# Fitting a nanobody to a greasy patch with an acidic rim

The site on this target, a four-helix bundle protein from Bacteroidota, poses a mixed chemical problem. Its helices expose isoleucines, a phenylalanine and a tryptophan among many acidic side chains. A binder has to cover the nonpolar surface without stranding those charges away from water or a partner.

Target: MAYSDFNEKYRNRTKKFAVDIIRFYVDNCKNTDELKIIGKQLLRSGTSVAANFRAFTRGRSEAERFSKLCIVLEEADETEFWFEIIDEAELMEKSKFSHITNEAQELVKIFSTTRAKMKSNDLR

Starting nanobody: QVQLVESGGGLVQAGGSLRLSCAASGSIANIALIGWYRQAPGKQRELVAAISSRDRTLYADSVKGRFTLSRDNAKNTVYLQMNSLKPEDTAVYYCNVLDKGRYWGQGTQVTVSS

Predicted starting complex, target first:
């Protein structure tokens, strides 16, 4: 996949991911104190995935792009972490968020591979 | 099946400080959420502060900046340092574990006089 195709595909996919988290927050995170507070963490981390991937696509150097991709990965991992806490604490049924968790895991896998390729190219 | 014992409650003047302790009967290192709730007379029990298995803290907006939650895994104890106390903080404070179920301590009274 060419860089421009990759950038456009995952810019749109990470934007959808952020929108899905916003919808999850609105639908599920207003009824208990735990979910209100955790939901604010999810809003920050999930929207940050999209914002930092957009910044990655606009990076002017490989160092800048690498730095932004690291942030994308950190925020996707934090998003997954808070859903793990929701599951472990049994704050709601897993079926309400499992699709978002699955997408976070896929994005981490995709962007980890991308980061590894960027590192490999620097060493060559 | 963890037992929770709170201590440190009492009567204090507005603007004062208290430190609550919650001693657990077992390891707290991997508990999903452990922390403090409070219940004033005639009100619902509300979350005050909680700490996750990865040391991430959550605070109610009403206490943020005034209360600090910490834990000591070696002693299986969590602490709530309460500063700048207000009469509105008057409540029974309960230690709570959320980890495949919800477990409560017996509660400790905090009374803040004006």
């Amino acid at each position: 996949m060419a860089y421009s195709d990759f950038n456009e595909k995952y810019r749109n996919r990470t934007k959808k991911f952020a929108v899905d988290i916003i919808r999850f927050y609105v639908d599920n995170c207003k009824n208990t104190d735990e979910l209100k507070i955790i939901g604010k963490q999810l809003l920050r981390s999930g929207t940050s995935v999209a914002a930092n991937f957009r910044a990655f696509t606009r990076g002017r150097s490989e160092a800048e792009r690498f730095s932004k991709l690291c942030i994308v990965l950190e925020e996707a991992d934090e998003t997954e972490f808070w859903f793990e806490i929701i599951d472990e604490a049994e704050l709601m049924e897993k079926s309400k968020f499992s699709h978002i968790t699955n997408e976070a895991q896929e994005l981490v896998k995709i962007f980890s591979t991308t980061r590894a390729k960027m590192k490999s190219n620097d060493l060559r | 099946q963890v037992q929770l014992v709170e201590s440190g409650g009492g009567l204090v003047q507005a603007g004062g400080s208290l430190r609550l302790s919650c001693a657990a009967s077992g390891s707290i290192a991997n508990i999903a959420l452990i922390g403090w709730y409070r219940q004033a007379p005639g009100k619902q029990r509300e979350l005050v502060a909680a700490i996750s298995s990865r040391d991430r803290t959550l605070y109610a907006d009403s206490v943020k900046g005034r209360f600090t939650l910490s834990r000591d895994n070696a002693k299986n104890t969590v602490y709530l340092q309460m500063n700048s106390l207000k009469p509105e903080d008057t409540a029974v404070y309960y230690c709570n574990v959320l980890d495949k179920g919800r477990y409560w301590g017996q509660g400790t009274q905090v009374t803040v006089s004006s």

All structures and changes in binding here come from computation, not measurement. Numbering runs sequentially along each chain, without an antibody scheme. Each round edits the template, the best design so far.

## Round 1

Q: What does S53Y/K100Y do to affinity for the target?

A: It sharply reduces predicted affinity. In the template, S53 in CDR2 grazes the target's I85, and K100 in CDR3 lies at the edge of the target's E88 and E90. The variant has no reliable pose, so added bulk and lost charge remain only possible causes.

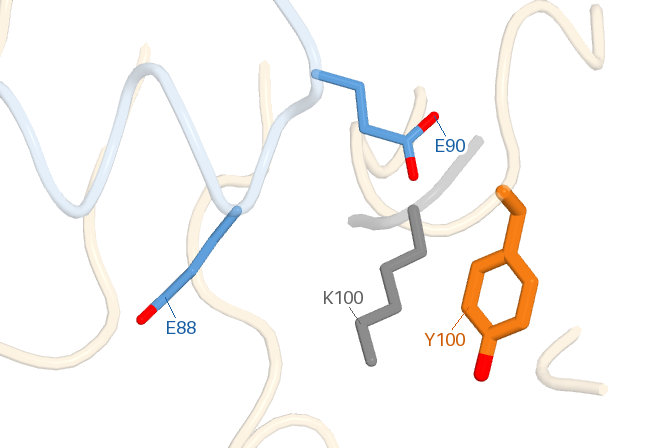
K100Y is overlaid on the earlier pose near target E88 and E90, with the old side chain gray, the new one orange and target residues blue. These views use one predicted model apiece and draw its polar contacts as dashes; the text counts only contacts that most of the models share.

## Round 2

Q: True or false: K100S would boost affinity.

A: False; predicted affinity falls steeply, and again no pose can be trusted. The binder's lysine hardly touches target E88 and E90, but its positive charge may help this template from a distance.

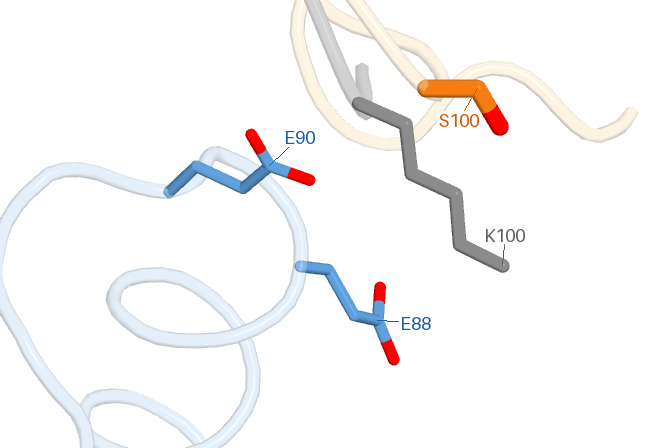
K100S is overlaid on the earlier pose beside target E88 and E90.

## Round 3

Q: Does L33M/Y59N/L98V improve or worsen binding?

A: It greatly worsens modelled binding. In the template, L33 in CDR1 rests on target I85, Y59 in CDR2 brushes target I37, and L98 in CDR3 meets target E34, A89 and L91. With three edits and no dependable pose, the loss cannot be assigned.

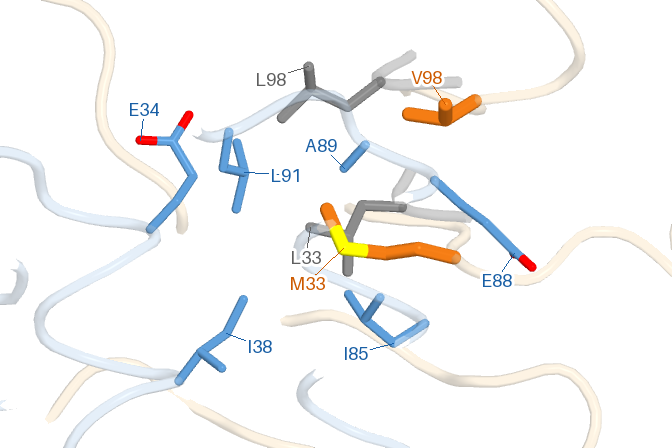
L98V and L33M are shown with target E34, I38, I85, E88, A89 and L91.

## Round 4

Q: What effect does L33W have on affinity?

A: It lowers predicted affinity. The leucine sits against target I85, whereas the tryptophan lies against target E34 and I38. Binder L98 loses target E34, and binder L58 gains target Q41. The large ring seems to displace a neighbour while giving up a good aliphatic match.

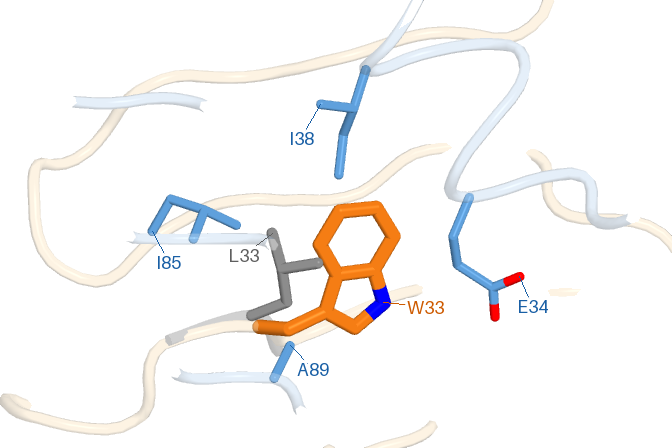
L33W is shown with target E34, I38, I85 and A89.

## Round 5

Q: True or false: S53T would strengthen binding.

A: True, predicted affinity rises, and S53T enters the template. Serine skims only target I85, while threonine also skims F81. Its extra methyl may suit this nonpolar surface, but such light contacts explain little, and binder R54 loses a salt bridge to target E84.

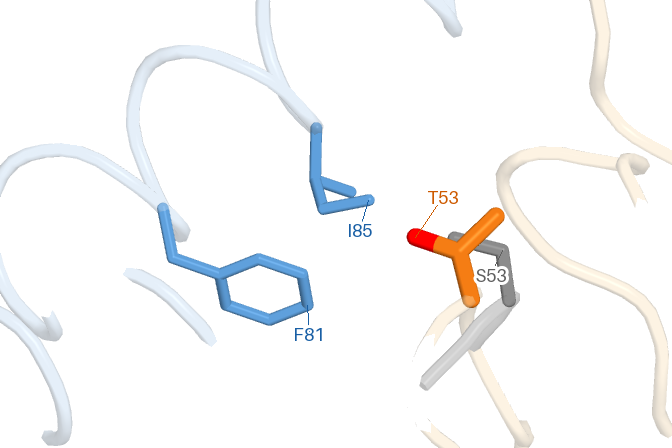
S53T is shown beside target F81 and I85.

## Round 6

Q: Can you tell me whether R56Y helps or hurts binding?

A: It hurts, by prediction. Binder R56 in CDR2 lies against target F81 and W82 and forms a salt bridge with target E78. Tyrosine touches all three but cannot supply the charge. Arginine probably fits because it serves both the aromatic patch and its acidic rim.

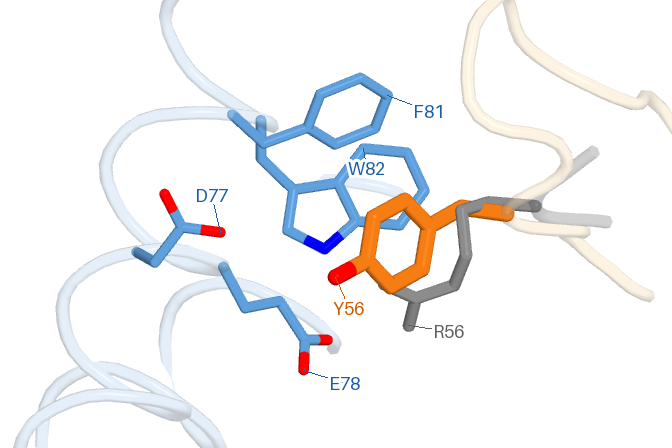
R56Y is shown with target D77, E78, F81 and W82.

## Round 7

Q: What does L33F/S52N/T53S do to affinity?

A: It cuts predicted affinity severely. In the template, L33 meets target I85, and S52 and T53 in CDR2 lie by target F81 and I85. The edits enlarge two side chains and undo round 5. Crowding is plausible, but there is no credible pose to check.

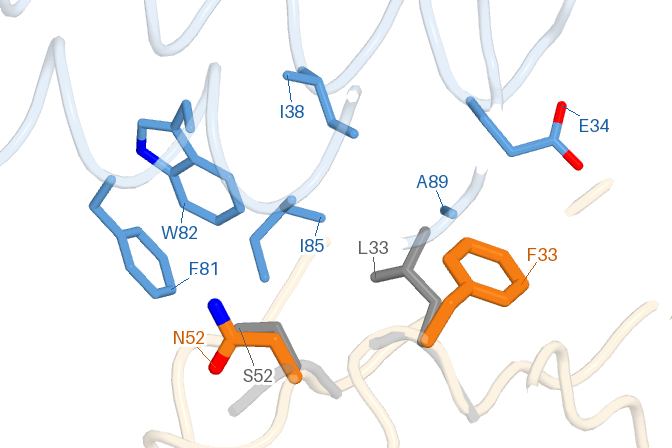
S52N and L33F are overlaid on the earlier pose with target E34, I38, F81, W82, I85 and A89.

## Round 8

Q: True or false: R54K would raise affinity.

A: False; computed affinity goes down. Binder R54 in CDR2 leans on target F81 and pairs with target D77. Lysine keeps only the F81 contact, although binder R56 picks up D77. Charge alone seems insufficient, and arginine's longer reach and broad guanidinium group may matter.

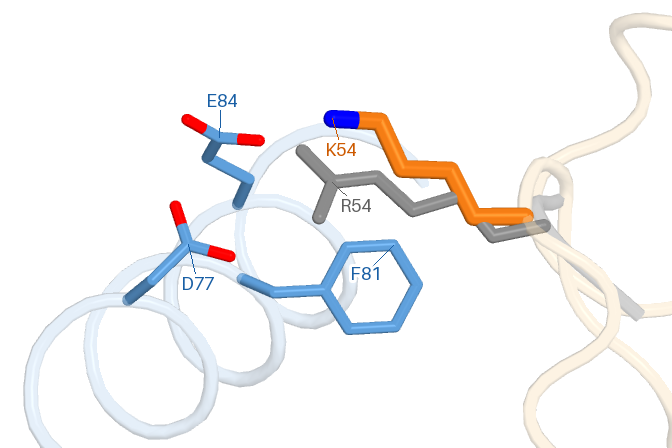
R54K is shown with target D77, F81 and E84.

## Round 9

Q: Can you tell me whether R56Y/D99I improves or worsens binding to the target?

A: It worsens modelled binding by a wide margin. Binder Y56 again forfeits the salt bridge to target E78, despite a new hydrogen bond to D77. In CDR3, position 99 trades a faint contact with target E88 for one with A89, and binder A32 loses A89. The drop exceeds that from R56Y alone, suggesting that isoleucine adds a cost.

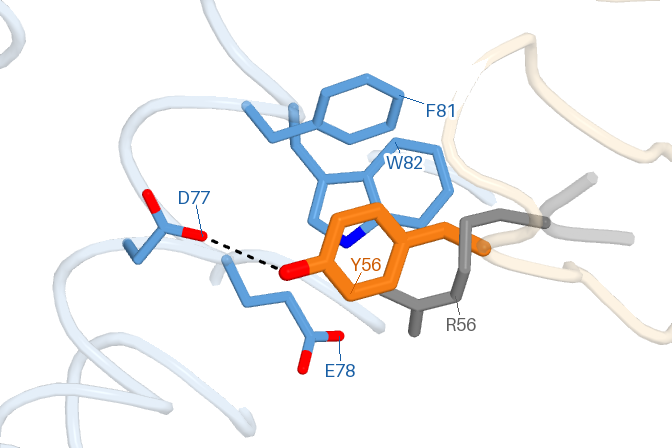
R56Y is shown among target D77, E78, F81 and W82.

## Round 10

Q: How does A32P/D99S change affinity?

A: It raises predicted affinity, and both edits join the template. In CDR1, P32 keeps alanine's contacts with target E88 and A89 and adds I85. Binder S99 lightly touches target E88, A89 and E90, while binder L58 loses target I38. Proline may steady the loop, and removing aspartate may ease repulsion from the glutamates, but neither edit is tested alone.

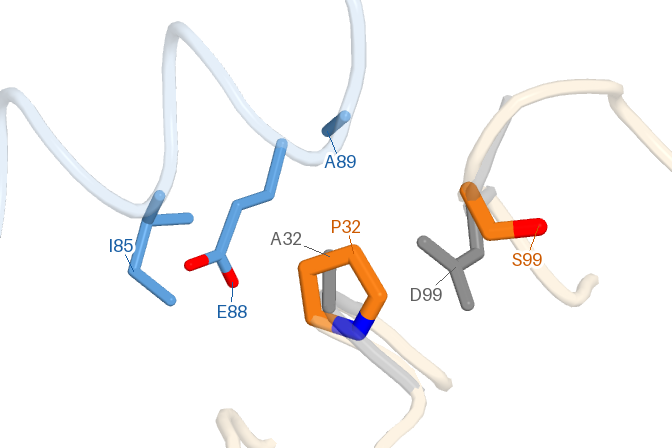
A32P and D99S are shown with target I85, E88 and A89.

## Round 11

Q: True or false: R56H/L58V/L98P would boost affinity.

A: False; predicted affinity plunges. Binder H56 keeps target F81 and W82 but lacks the salt bridge to E78. V58 in CDR2 retains leucine's contacts with target I37, Q41 and W82, whereas binder P98 loses target A89 and L91. Binder P32 and K100 also slip off target I85 and E90, respectively. The damage probably has several sources.

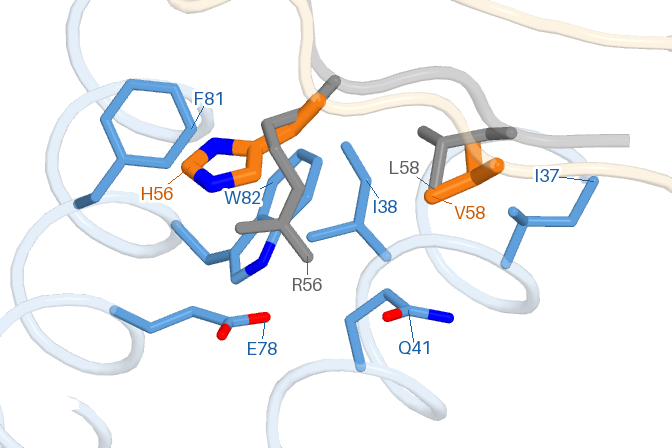
L58V and R56H are shown with target I37, I38, Q41, E78, F81 and W82.

## Round 12

Q: Does S52Q/S99V improve or worsen binding?

A: It worsens predicted binding markedly, leaving no convincing pose. In the template, S52 just reaches target F81, W82 and I85, and S99 just reaches target E88, A89 and E90. Glutamine may be too large and polar for its spot, or valine may disturb CDR3.

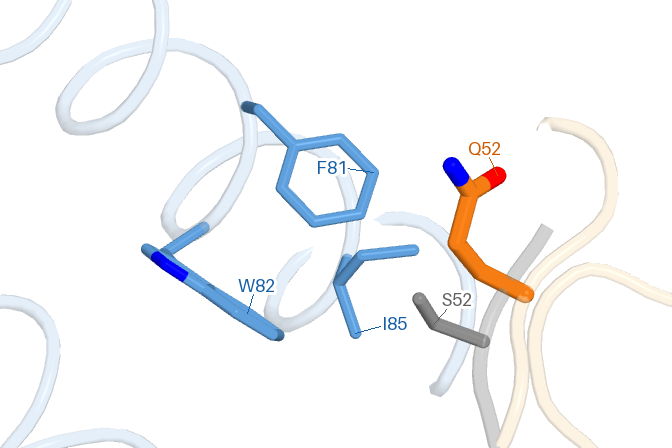
S52Q is shown near target F81, W82 and I85.

## Round 13

Q: What does I34T/S52A/T57V do to affinity?

A: It increases predicted affinity, and all three edits pass into the template. Binder A52 settles against target W82 and I85, which serine only grazed. Shedding a hydroxyl plausibly suits that greasy surface. Binder positions 34 in CDR1 and 57 in CDR2 make no lasting target contact before or after, but they could shape the loops, so credit stays with the trio.

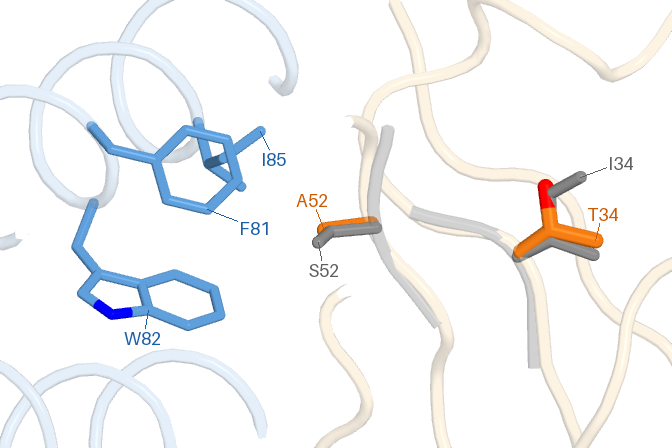
S52A and I34T are shown with target F81, W82 and I85.

## Round 14

Q: True or false: P32Y would tighten binding.

A: False; expected affinity drops a long way. Tyrosine keeps proline's contacts with target I85, E88 and A89 and adds a hydrogen bond to E88. However, binder L33 and A52 both lose target I85, and binder K100 loses target E90. The ring seems to gain its bond at its neighbours' expense.

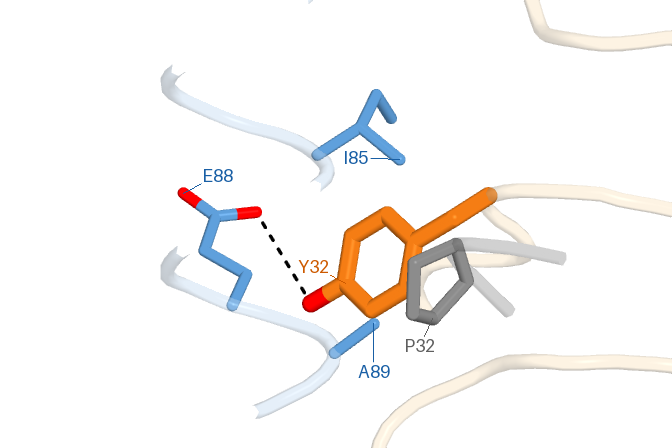
P32Y is shown with target I85, E88 and A89.

## Round 15

Q: Can you tell me whether L98M/K100S improves or worsens binding?

A: Neither; it looks neutral in the prediction, and the template stands. Binder M98 keeps target E34 but loses A89, and binder S100 only brushes target E90 and E88. Binder P32 loses target I85, while new contacts, binder Y37 with target E34 and binder A52 with target F81, may compensate. Since K100S is costly in round 2, the lysine's value apparently depends on its surroundings.

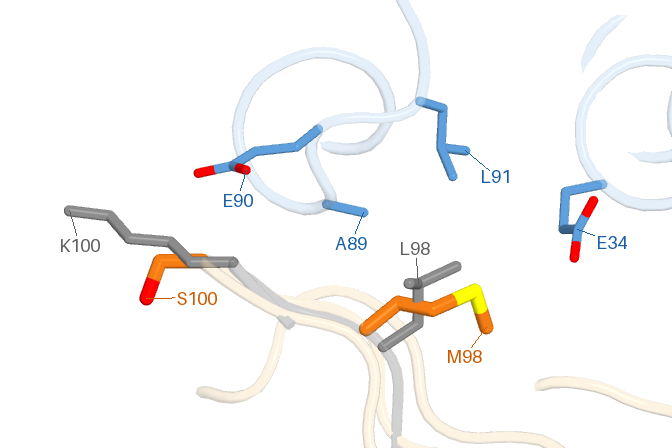
L98M and K100S are shown with target E34, A89, E90 and L91.

## Round 16

Q: What happens to affinity with P32L/R56Y/S99P?

A: Predicted affinity falls heavily. Binder L32 keeps proline's partners, Y56 gives up the salt bridge to target E78, and P99 rests on target A89 alone. Binder L33 and A52 lose target I85, and A52 exchanges target W82 for F81. The echo of round 14 suggests that bulk at position 32 contributes.

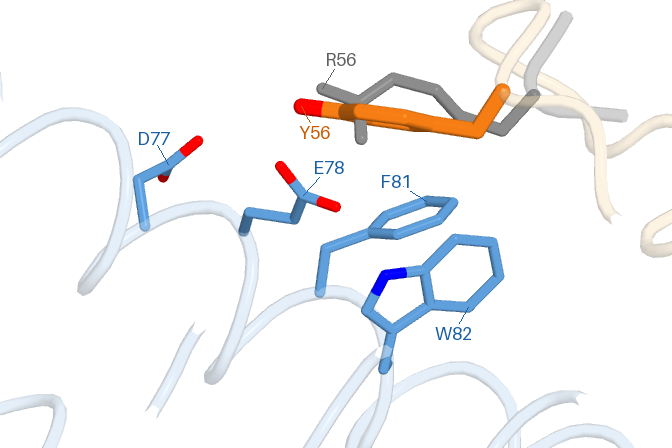
R56Y is shown against target D77, E78, F81 and W82.

## Round 17

Q: True or false: T53P/S99R/R102K would boost affinity.

A: False; modelled affinity declines. Binder P53 sits more firmly on target F81 and I85, but binder A52 loses I85. Binder R99 only skims target E88 and A89, and K102 in CDR3 loses arginine's salt bridge to target E34. That loss resembles round 8, though it is not isolated here.

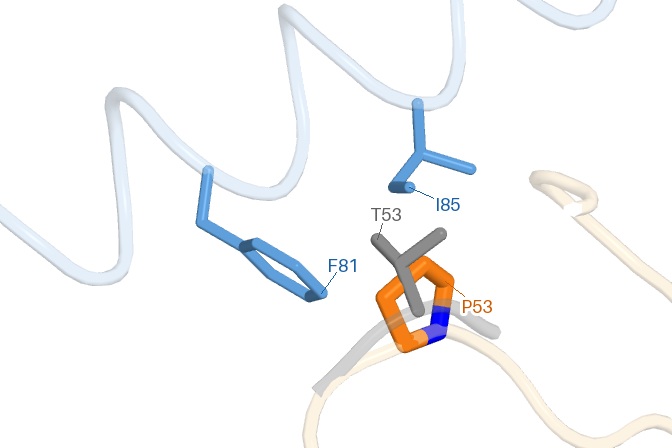
T53P is shown beside target F81 and I85.

## What this target wants

The best design carries A32P/I34T/S52A/S53T/T57V/D99S. It has a confidently modelled interface and is predicted to bind far better than the start.

Final nanobody: QVQLVESGGGLVQAGGSLRLSCAASGSIANIPLTGWYRQAPGKQRELVAAIATRDRVLYADSVKGRFTLSRDNAKNTVYLQMNSLKPEDTAVYYCNVLSKGRYWGQGTQVTVSS

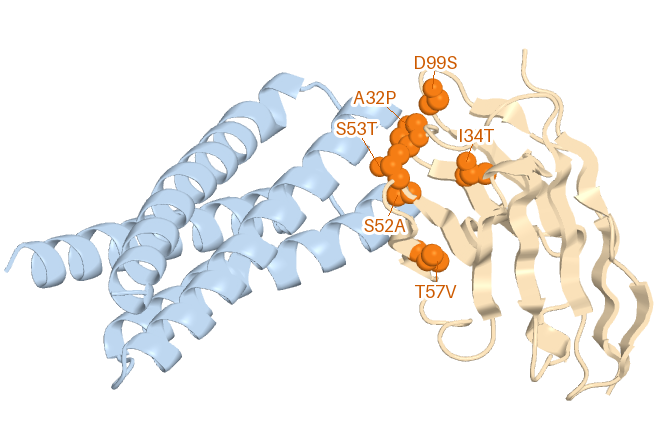
The whole final complex is shown with the target pale blue, the binder pale orange and side chains that differ from the start as orange spheres.

The predictions favor compact, largely nonpolar side chains over the target's F81, W82, I85 and A89: binder P32, L33, A52 and T53. Binder L58 extends this cover to target I37 and I38, and L98 spans target E34 and A89.

At the acidic rim, they favor arginines, with binder R54, R56 and R102 pairing with target D77, E78 and E34, respectively. Serine at binder position 99 and lysine at 100 accompany the best result, on less clear evidence. The framework, never edited, adds hydrogen bonds from Y37 to target E34 and from L47 to target D33 through the backbone, plus a salt bridge from D61 to target K40.

The predictions disfavor aromatic bulk at binder positions 32 and 33 and replacement of the arginines. Larger polar residues at 52 and branched nonpolar ones at 99 are also suspect, though tried only in combination. On this surface, a new contact is of little predicted value if it costs a salt bridge or lifts neighbouring residues off the target's I85.